# Fitting a nanobody to a charged face of an OmpA-family protein

How can a binder cover a patch of hydrocarbon when acids and bases crowd its edges? That was the problem posed by our target, an OmpA-OmpF porin of the OOP family from Saprospirales. The site combined a helix bearing both arginines and aspartates, a strand rich in leucine and proline, and a polar loop.

The target sequence, possibly one domain of the protein: MLRTLLFLTFLCTCVCAQAQNTISPTDQDYQISIFFGGGSYYIDQEQATRLRDFLDGIPDIKGYEVEVQGHTDDIGNRDYNLRLSDYRTRSVKERLIAYPVPEGAIHLLPLGEDSPSFDNATWKGKLSNRRVDIIFRRVVI

The starting nanobody: QLQLVESGGGLVQAGGSMRLSCAASRNVDLPYMGWHRQAPGKQRELVAKIVGSFISYADSVKGRFTISRDNTKNTVYLQMNSLKVEDTAVYYCAAVDAKSSRLYWGQGTQVTVSS

The predicted pose of the binder on its target:
Amino acid sequence: MLRTLLFLTFLCTCVCAQAQNTISPTDQDYQISIFFGGGSYYIDQEQATRLRDFLDGIPDIKGYEVEVQGHTDDIGNRDYNLRLSDYRTRSVKERLIAYPVPEGAIHLLPLGEDSPSFDNATWKGKLSNRRVDIIFRRVVI
Amino acid sequence: QLQLVESGGGLVQAGGSMRLSCAASRNVDLPYMGWHRQAPGKQRELVAKIVGSFISYADSVKGRFTISRDNTKNTVYLQMNSLKVEDTAVYYCAAVDAKSSRLYWGQGTQVTVSS
């Protein structure tokens, strides 16, 4: 509940505090999901274009740390899916470096099937778990 | 609250060997454990990692460093042989907790290689 309220007040501060309305865009996290075919770590042209457009929208991109979370559905054994997710994160990392994003700012989390964001009991959920989440967090010193 | 505690760092002469250890504070499933390092004035870089049954190394350390783990103690090791002055850095342990999907970092251990 408190976490949900804080998340909502980041988007709208009219309810609680005027100071939350003054949070600059440089304090904002940016996130995108890149989707893959089953058993694939290839980034198709549609996903590559989505990623480029997303990166173009991030001001002062070199001021961010980047977390790259690789996911799979639950088809296949866990060790296979850990490896597949690692390859997916590497594919994304190569595109980030080419943009460029500093390599030292990029952290890869190959999660396999261990942390599904979508319901693997449904076909739509399985498709949605075939992804990489890319999270840009502002470095605060 | 998972904590990673590195040990084994210190001063060593070039050509020498050193073994780093990193122990997780709880017995949890850690499908990913690895070592990173940060030399003065440089960005943190991956040194070696274990993902499930798969091991990979940075090109700069292949053939000299060996990563291993003891799953019964949730401990990861880095055996560093043929050390070079360029290996001088703070070495950080990293792990991903399977259930929370969170990346945890140790506080780092200094490795200094003198010529």
């Amino acid at each position: 509940m408190l976490r949900t309220l804080l998340f909502l007040t980041f988007l709208c501060t009219c309810v609680c505090a005027q100071a939350q309305n003054t949070i600059s865009p440089t304090d904002q996290d940016y996130q995108i999901s890149i989707f893959f075919g089953g058993g694939s770590y290839y980034i198709d042209q549609e996903q590559a274009t989505r990623l480029r457009d997303f990166l173009d929208g991030i001001p002062d991109i070199k001021g961010y740390e980047v977390e790259v979370q690789g996911h799979t559905d639950d088809i296949g054994n866990r060790d296979y899916n850990l490896r597949l997710s690692d390859y997916r994160t590497r594919s994304v990392k190569e595109r980030l470096i080419a943009y460029p994003v500093p390599e030292g700012a990029i952290h890869l989390l190959p999660l396999g099937e261990d942390s599904p964001s979508f319901d693997n009991a449904t076909w739509k959920g399985k498709l949605s778990n075939r992804r990489v989440d890319i999270i840009f967090r502002r470095v605060v010193i | 609250q998972l904590q990673l505690v590195e040990s084994g760092g210190g001063l060593v002469q070039a050509g020498g060997s050193m073994r780093l250890s990193c122990a997780a504070s709880r017995n949890v499933d850690l499908p990913y454990m690895g070592w990173h390092r940060q030399a003065p004035g440089k960005q943190r870089e991956l040194v070696a990692k274990i993902v499930g049954s798969f091991i990979s190394y940075a090109d700069s350390v292949k053939g000299r460093f060996t990563i291993s783990r003891d799953n019964t103690k949730n401990t990861v090791y880095l055996q560093m042989n043929s050390l070079k002055v360029e290996d001088t850095a703070v070495y950080y342990c990293a792990a991903v907790d399977a259930k929370s999907s969170r990346l945890y970092w140790g506080q780092g251990t200094q490795v200094t290689v003198s010529s």

All structures and binding changes here were computed, with nothing measured at the bench. Numbering runs sequentially along each chain, without an antibody scheme. Each trial was compared with the parent sequence, meaning the best design up to that point.

## The polar loop and the helix face

We begin in the nanobody's CDR3 with Ser101Arg. The serine lay against target Leu111 and hydrogen-bonded to Ser115. Predicted binding was stronger, and the mutation was carried forward. Arginine touched both residues and hydrogen-bonded to the target's Ser115 backbone and Ser117. Its reach into the loop probably outweighed repulsion from nearby target Arg131.

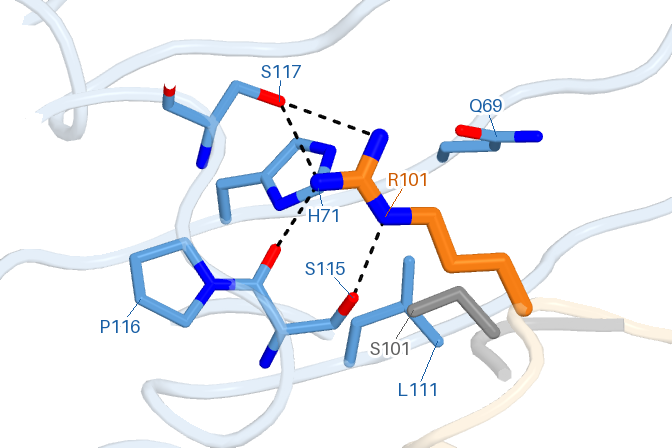
Ser101Arg beside target Leu111, Ser115 and Ser117, with the old side chain gray, the new one orange and target residues blue. The close-ups each come from a single predicted structure, whose polar contacts are dashed; the text counts only contacts that most of the models share.

Val51Asn changed a CDR2 residue nestled against target Leu82, Asp86 and Pro110, where helix met strand. The result was a predicted loss. The nanobody adopted a different pose, with the asparagine hydrogen-bonded to target Glu67. A polar amide presumably suited the leucine and proline less well than valine had.

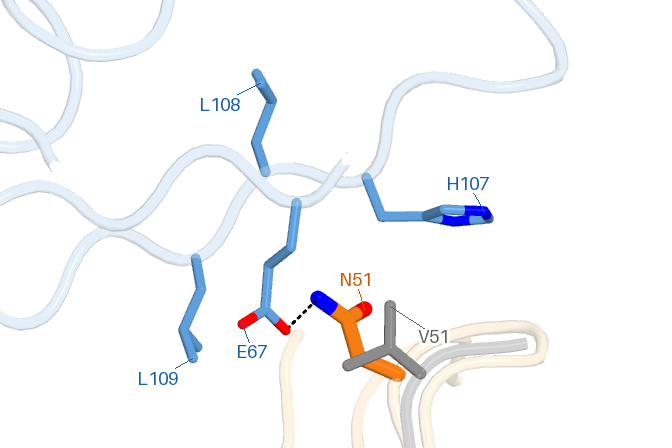
Val51Asn with target Glu67, His107 and Leu109, the old binder laid onto the new pose.

Ser56Asp, also in CDR2, replaced a serine that hydrogen-bonded to target Arg90. This was predicted to be beneficial and entered the parent sequence. The hydrogen bond became a salt bridge, which apparently more than paid for the like charge of target Asp86 nearby. Binder Val51 also lost contact with that aspartate.

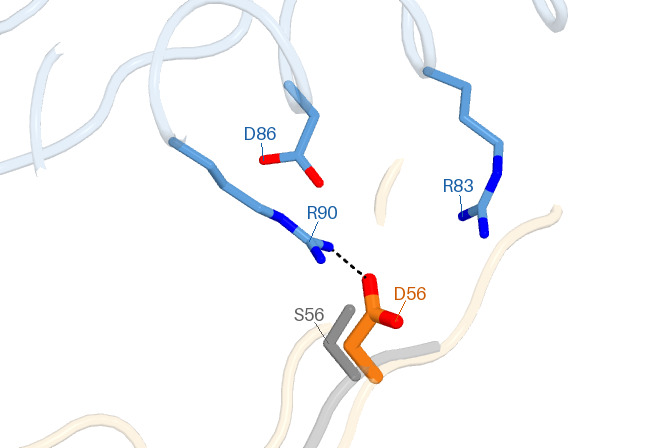
Ser56Asp beside target Arg83, Asp86 and Arg90.

Gly52Asn added a side chain where the binder only grazed target Asp79 and Leu82. Predicted binding was much weaker. The nanobody could not be placed reliably, so no contacts explain the result. Perhaps the loop needed glycine's small size or backbone freedom.

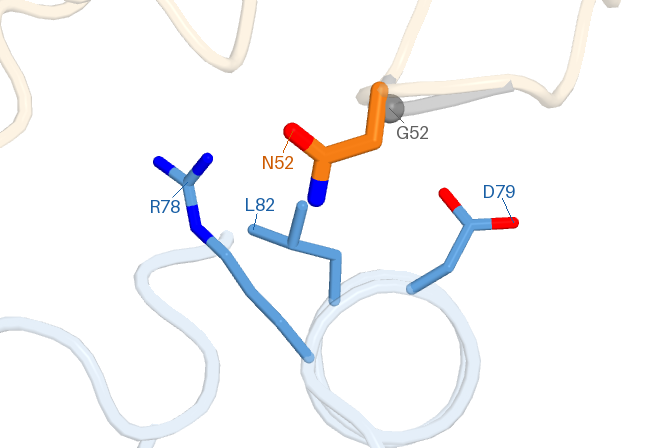
Gly52Asn laid onto the earlier design's pose, near target Arg78, Asp79 and Leu82.

Arg101Asn shortened the side chain that now touched target Gln69 and Leu111 and hydrogen-bonded to Ser115 and Ser117. It was predicted to be deleterious. Asparagine kept the Leu111 contact and a bond to Ser115, but seemed too short to reach Ser117 or the Ser115 backbone.

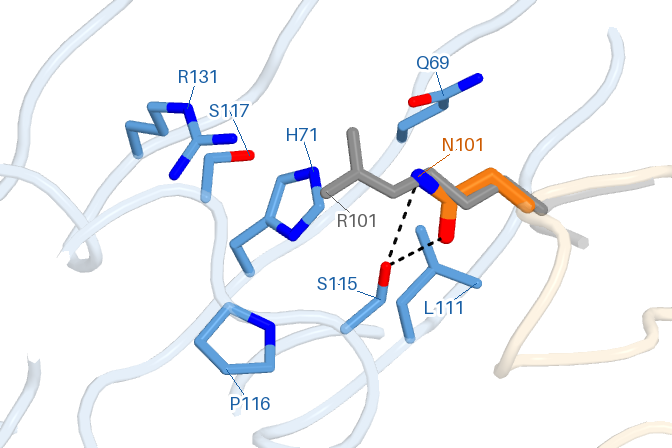
Arg101Asn among target Gln69, Leu111, Ser115 and Ser117.

Phe54His exchanged a CDR2 ring that rested on target Asp79 and Arg83. Predicted binding was essentially unchanged, and phenylalanine stayed. Histidine still lay against Arg83 and now hydrogen-bonded to Asp79, suggesting a roughly even trade of packing for a polar contact.

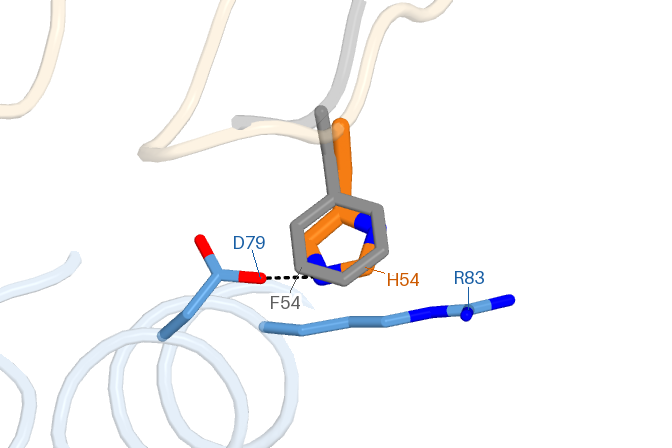
Phe54His against target Asp79 and Arg83.

## The strand and its flanks

The next trial combined Asp29Ala/Val51Tyr. In CDR1, Asp29 formed a salt bridge with target Arg78 while sitting near Asp114; binder Val51 touched target Leu82 and Pro110. The pair brought a large predicted loss. Alanine had no stable partner, and binder Ala98 no longer rested on target Asp114. Tyrosine kept valine's contacts and added hydrogen bonds to target Arg83 and Asp86. The missing salt bridge, the ring's bulk or both could have been responsible.

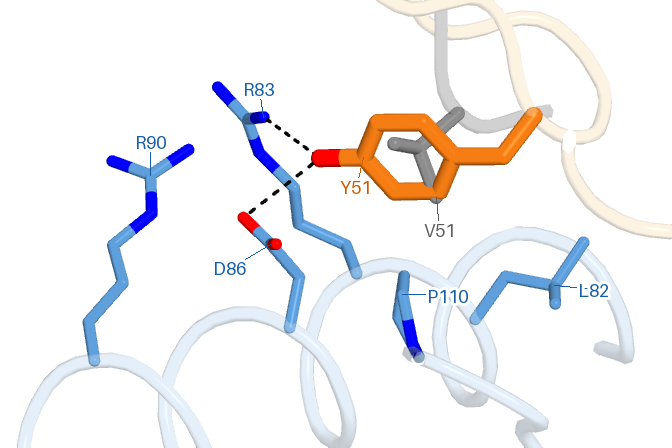
Val51Tyr among target Leu82, Arg83, Asp86 and Pro110.

Leu103Gln altered a CDR3 residue lying across His107 and Leu109 of the target strand. Predicted binding was reduced. Glutamine merely brushed the strand, and binder Val51 traded target Pro110 for Asp86. This surface probably preferred a nonpolar cover to an amide.

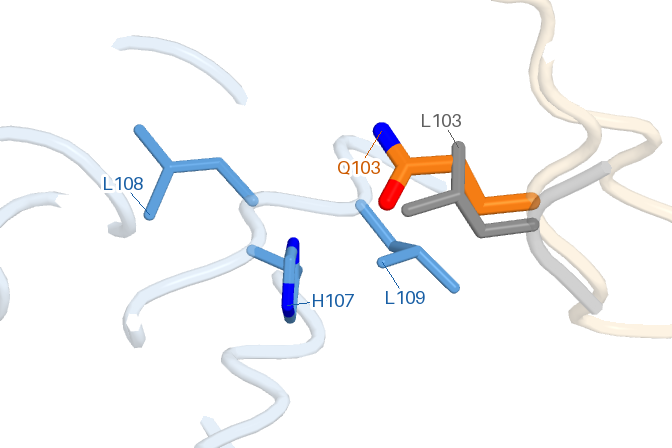
Leu103Gln over target His107, Leu108 and Leu109.

With Arg101Tyr, a ring replaced the arginine bonded to target Ser115 and Ser117. The mutation was predicted to be severely damaging. No dependable pose emerged, so we can only suppose that a rigid ring could not reproduce arginine's hydrogen bonding.

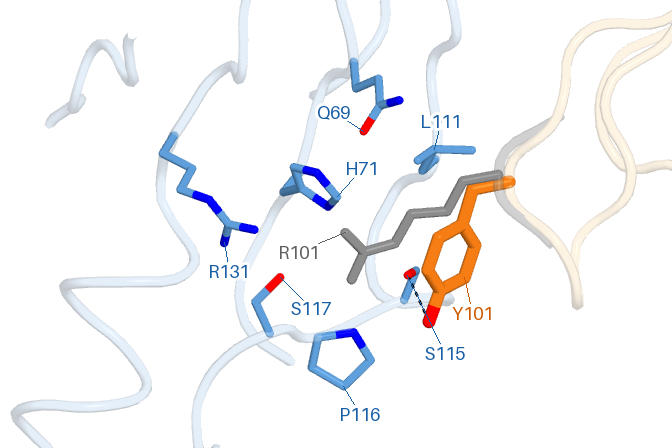
Arg101Tyr with target Leu111, Ser115, Ser117 and Arg131.

Asp56Arg reversed the charge paired with target Arg90. Predicted binding was sharply reduced, and the variant's placement was uncertain. Repulsion from target Arg83 and Arg90 was a plausible cause, consistent with the order seen at this position: aspartate, then serine, then arginine.

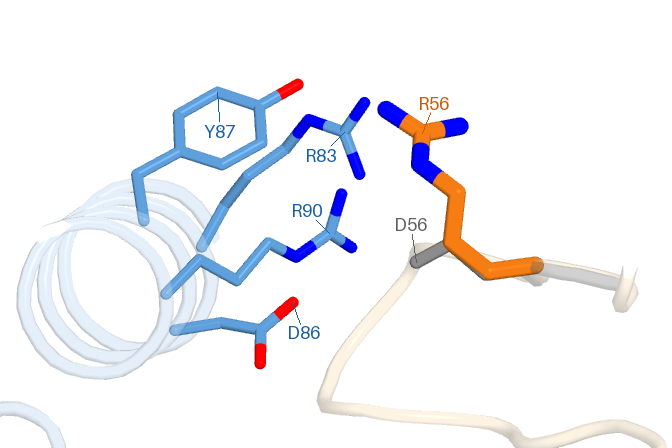
Asp56Arg laid onto the earlier design's pose, near target Arg83, Asp86 and Arg90.

Ala98Arg/Arg101Lys changed CDR3 in two places. The alanine touched target Asp114 and bonded through its backbone to Ser115, while the arginine bonded to target Ser115 and Ser117. Together the mutations made predicted binding far weaker. Binder Arg98 kept alanine's contacts but brought positive charge near target Arg78, and Lys101 lay against the loop without hydrogen bonds. Either could have mattered, since neither was tried alone.

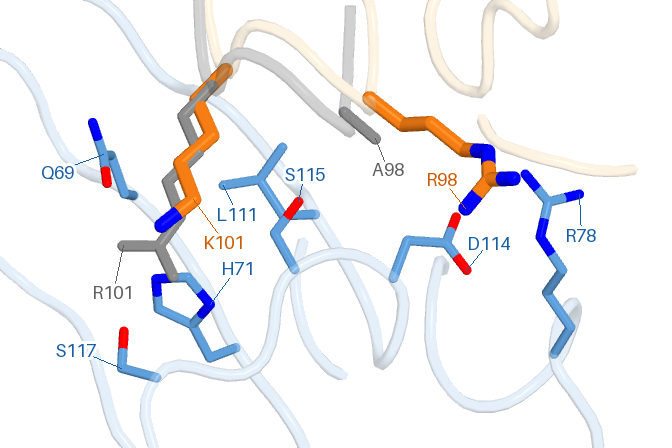
Ala98Arg/Arg101Lys with target Arg78, Asp114, Ser115 and Ser117.

## Around target Leu82 and Asp86

Val51Leu/Phe54Trp enlarged both the valine on target Leu82 and Pro110 and the phenylalanine on target Asp79 and Arg83. Predicted binding improved, and both mutations were kept. Leucine also reached target Asp86, while tryptophan preserved the ring contacts and hydrogen-bonded to Asp79, including its backbone. Binder Asp56 gained a salt bridge with target Arg83. A fuller fit along the helix seemed likely, although the credit belonged to the pair.

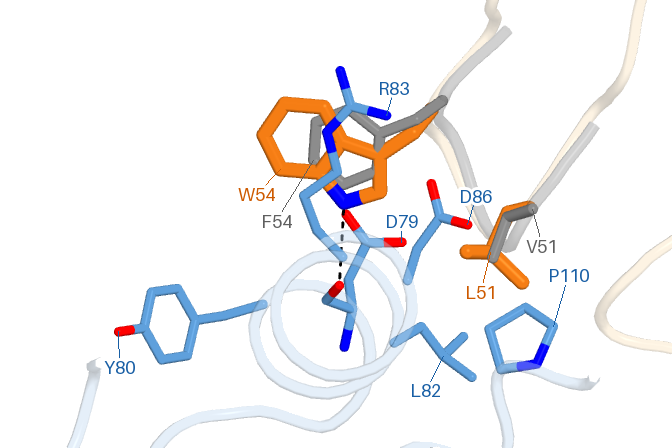
Val51Leu/Phe54Trp against target Asp79, Leu82, Arg83, Asp86 and Pro110.

Leu51Trp further enlarged the residue touching target Leu82, Asp86 and Pro110. It was predicted to be strongly deleterious. Tryptophan retained those partners and bonded to the Leu82 backbone, but other binder contacts gave way: Asp29 lost target Arg78, Pro31 left target Leu82, and Trp54 lost a hydrogen bond to target Asp79. The bulky ring probably displaced its neighbours.

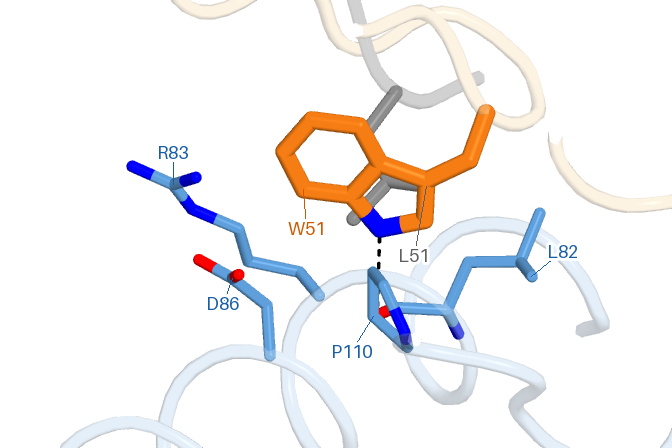
Leu51Trp among target Leu82, Arg83, Asp86 and Pro110.

Lys49Leu removed a CDR2 charge that formed a salt bridge with target Asp86 but also sat near Arg90. Weaker binding was predicted. Leucine scarcely reached Arg90, and binder Trp54 shifted from target Asp79 toward Asp86 and Tyr87. The salt bridge appeared to be worth the nearby repulsion, and may have helped position CDR2.

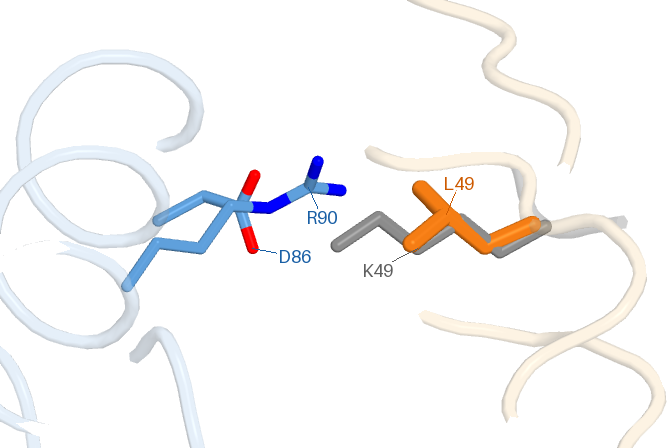
Lys49Leu near target Asp86 and Arg90.

Pro31Trp replaced a CDR1 proline resting on target Leu82. A large predicted loss followed. The pose changed, and tryptophan found no lasting contact with the target. Proline's compactness, or its restraint of the loop, may have supported the original arrangement.

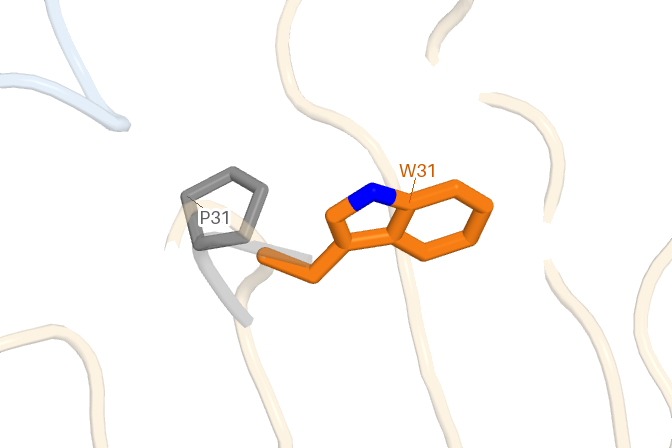
Pro31Trp with the old binder laid onto the new pose and no target residue close enough to be drawn.

## Where the strand meets the loop

Ala98Thr changed the alanine that touched target Asp114 and made a backbone hydrogen bond to Ser115. It was predicted to be advantageous and joined the parent sequence. Threonine kept those contacts, reached target Leu111 and hydrogen-bonded to Asp114. Elsewhere, binder Gln43 gained a bond to the backbone of target Glu103. A small side chain offering both methyl and hydroxyl groups probably matched this mixed surface.

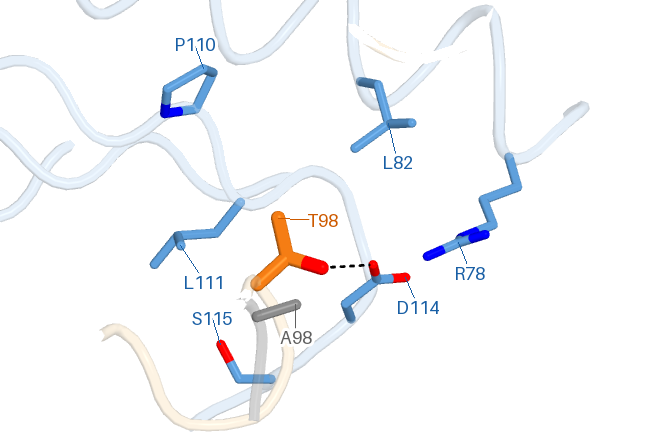
Ala98Thr beside target Leu111, Asp114 and Ser115.

Lys49Val/Arg101Asn replaced the lysine paired with target Asp86 and the arginine bonded to target Ser115 and Ser117. Predicted binding was greatly reduced. Valine only skimmed target Arg90, asparagine touched just Leu111, and binder Trp54 lost its hold on target Asp79. Single mutations at each position had given predicted losses, so both probably contributed, though valine was never tried alone.

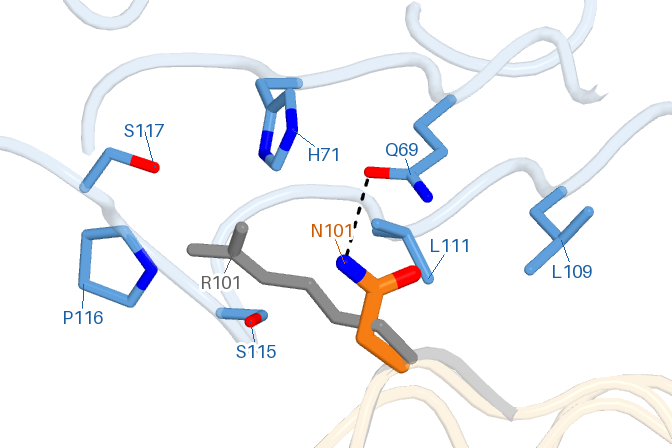
Arg101Asn with target Leu109, Leu111, Ser115 and Ser117.

Tyr32Phe removed the hydroxyl from a CDR1 ring lying on target Pro110. The mutation was predicted to be neutral, and tyrosine was retained. Phenylalanine made the same contact, suggesting that the hydroxyl contributed little.

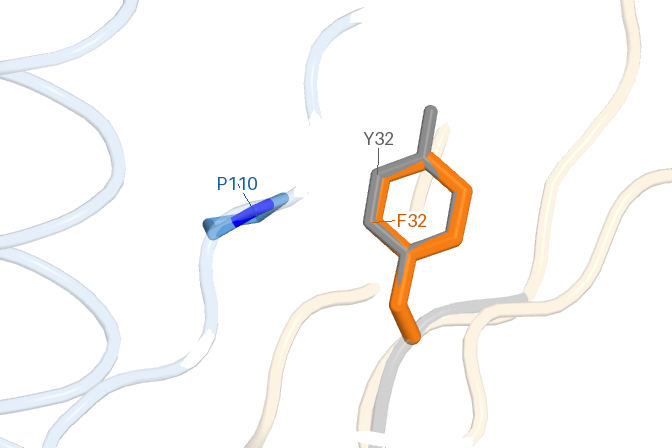
Tyr32Phe against target Pro110.

## The whole interface

The best design carried Val51Leu/Phe54Trp/Ser56Asp/Ala98Thr/Ser101Arg. Its predicted binding was much stronger than that of the starting nanobody, and its interface was modelled with confidence.

Its sequence: QLQLVESGGGLVQAGGSMRLSCAASRNVDLPYMGWHRQAPGKQRELVAKILGSWIDYADSVKGRFTISRDNTKNTVYLQMNSLKVEDTAVYYCAAVDTKSRRLYWGQGTQVTVSS

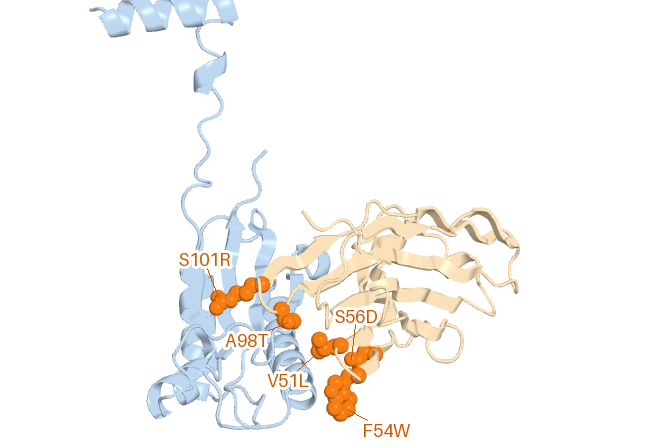
The final complex, with the target pale blue, the binder pale orange and side chains that differ from the start as orange spheres.

So what did this target want? Along the helix, the predictions favored matched charges: binder Lys49 for target Asp86, and binder Asp56 for target Arg83 and Arg90. Binder Asp29 also paired with target Arg78, though its contribution was never isolated. They favored a medium aliphatic residue at binder position 51 with a ring at 54, best as leucine and tryptophan together.

Along the strand, they favored nonpolar Leu103 over target His107 and Leu109, and accepted tyrosine or phenylalanine at binder position 32. At the polar loop, they preferred binder Thr98 beside target Asp114, and the long hydrogen-bonding reach of binder Arg101 toward target Ser115 and Ser117.

The changes to avoid in the binder, according to these predictions, were an amide or a large aromatic at 51, a positive charge at 56, an aliphatic residue at 49, glutamine at 103, and giving up arginine at 101. Pro31 and Gly52 were best left compact, judging by the one replacement tried at each.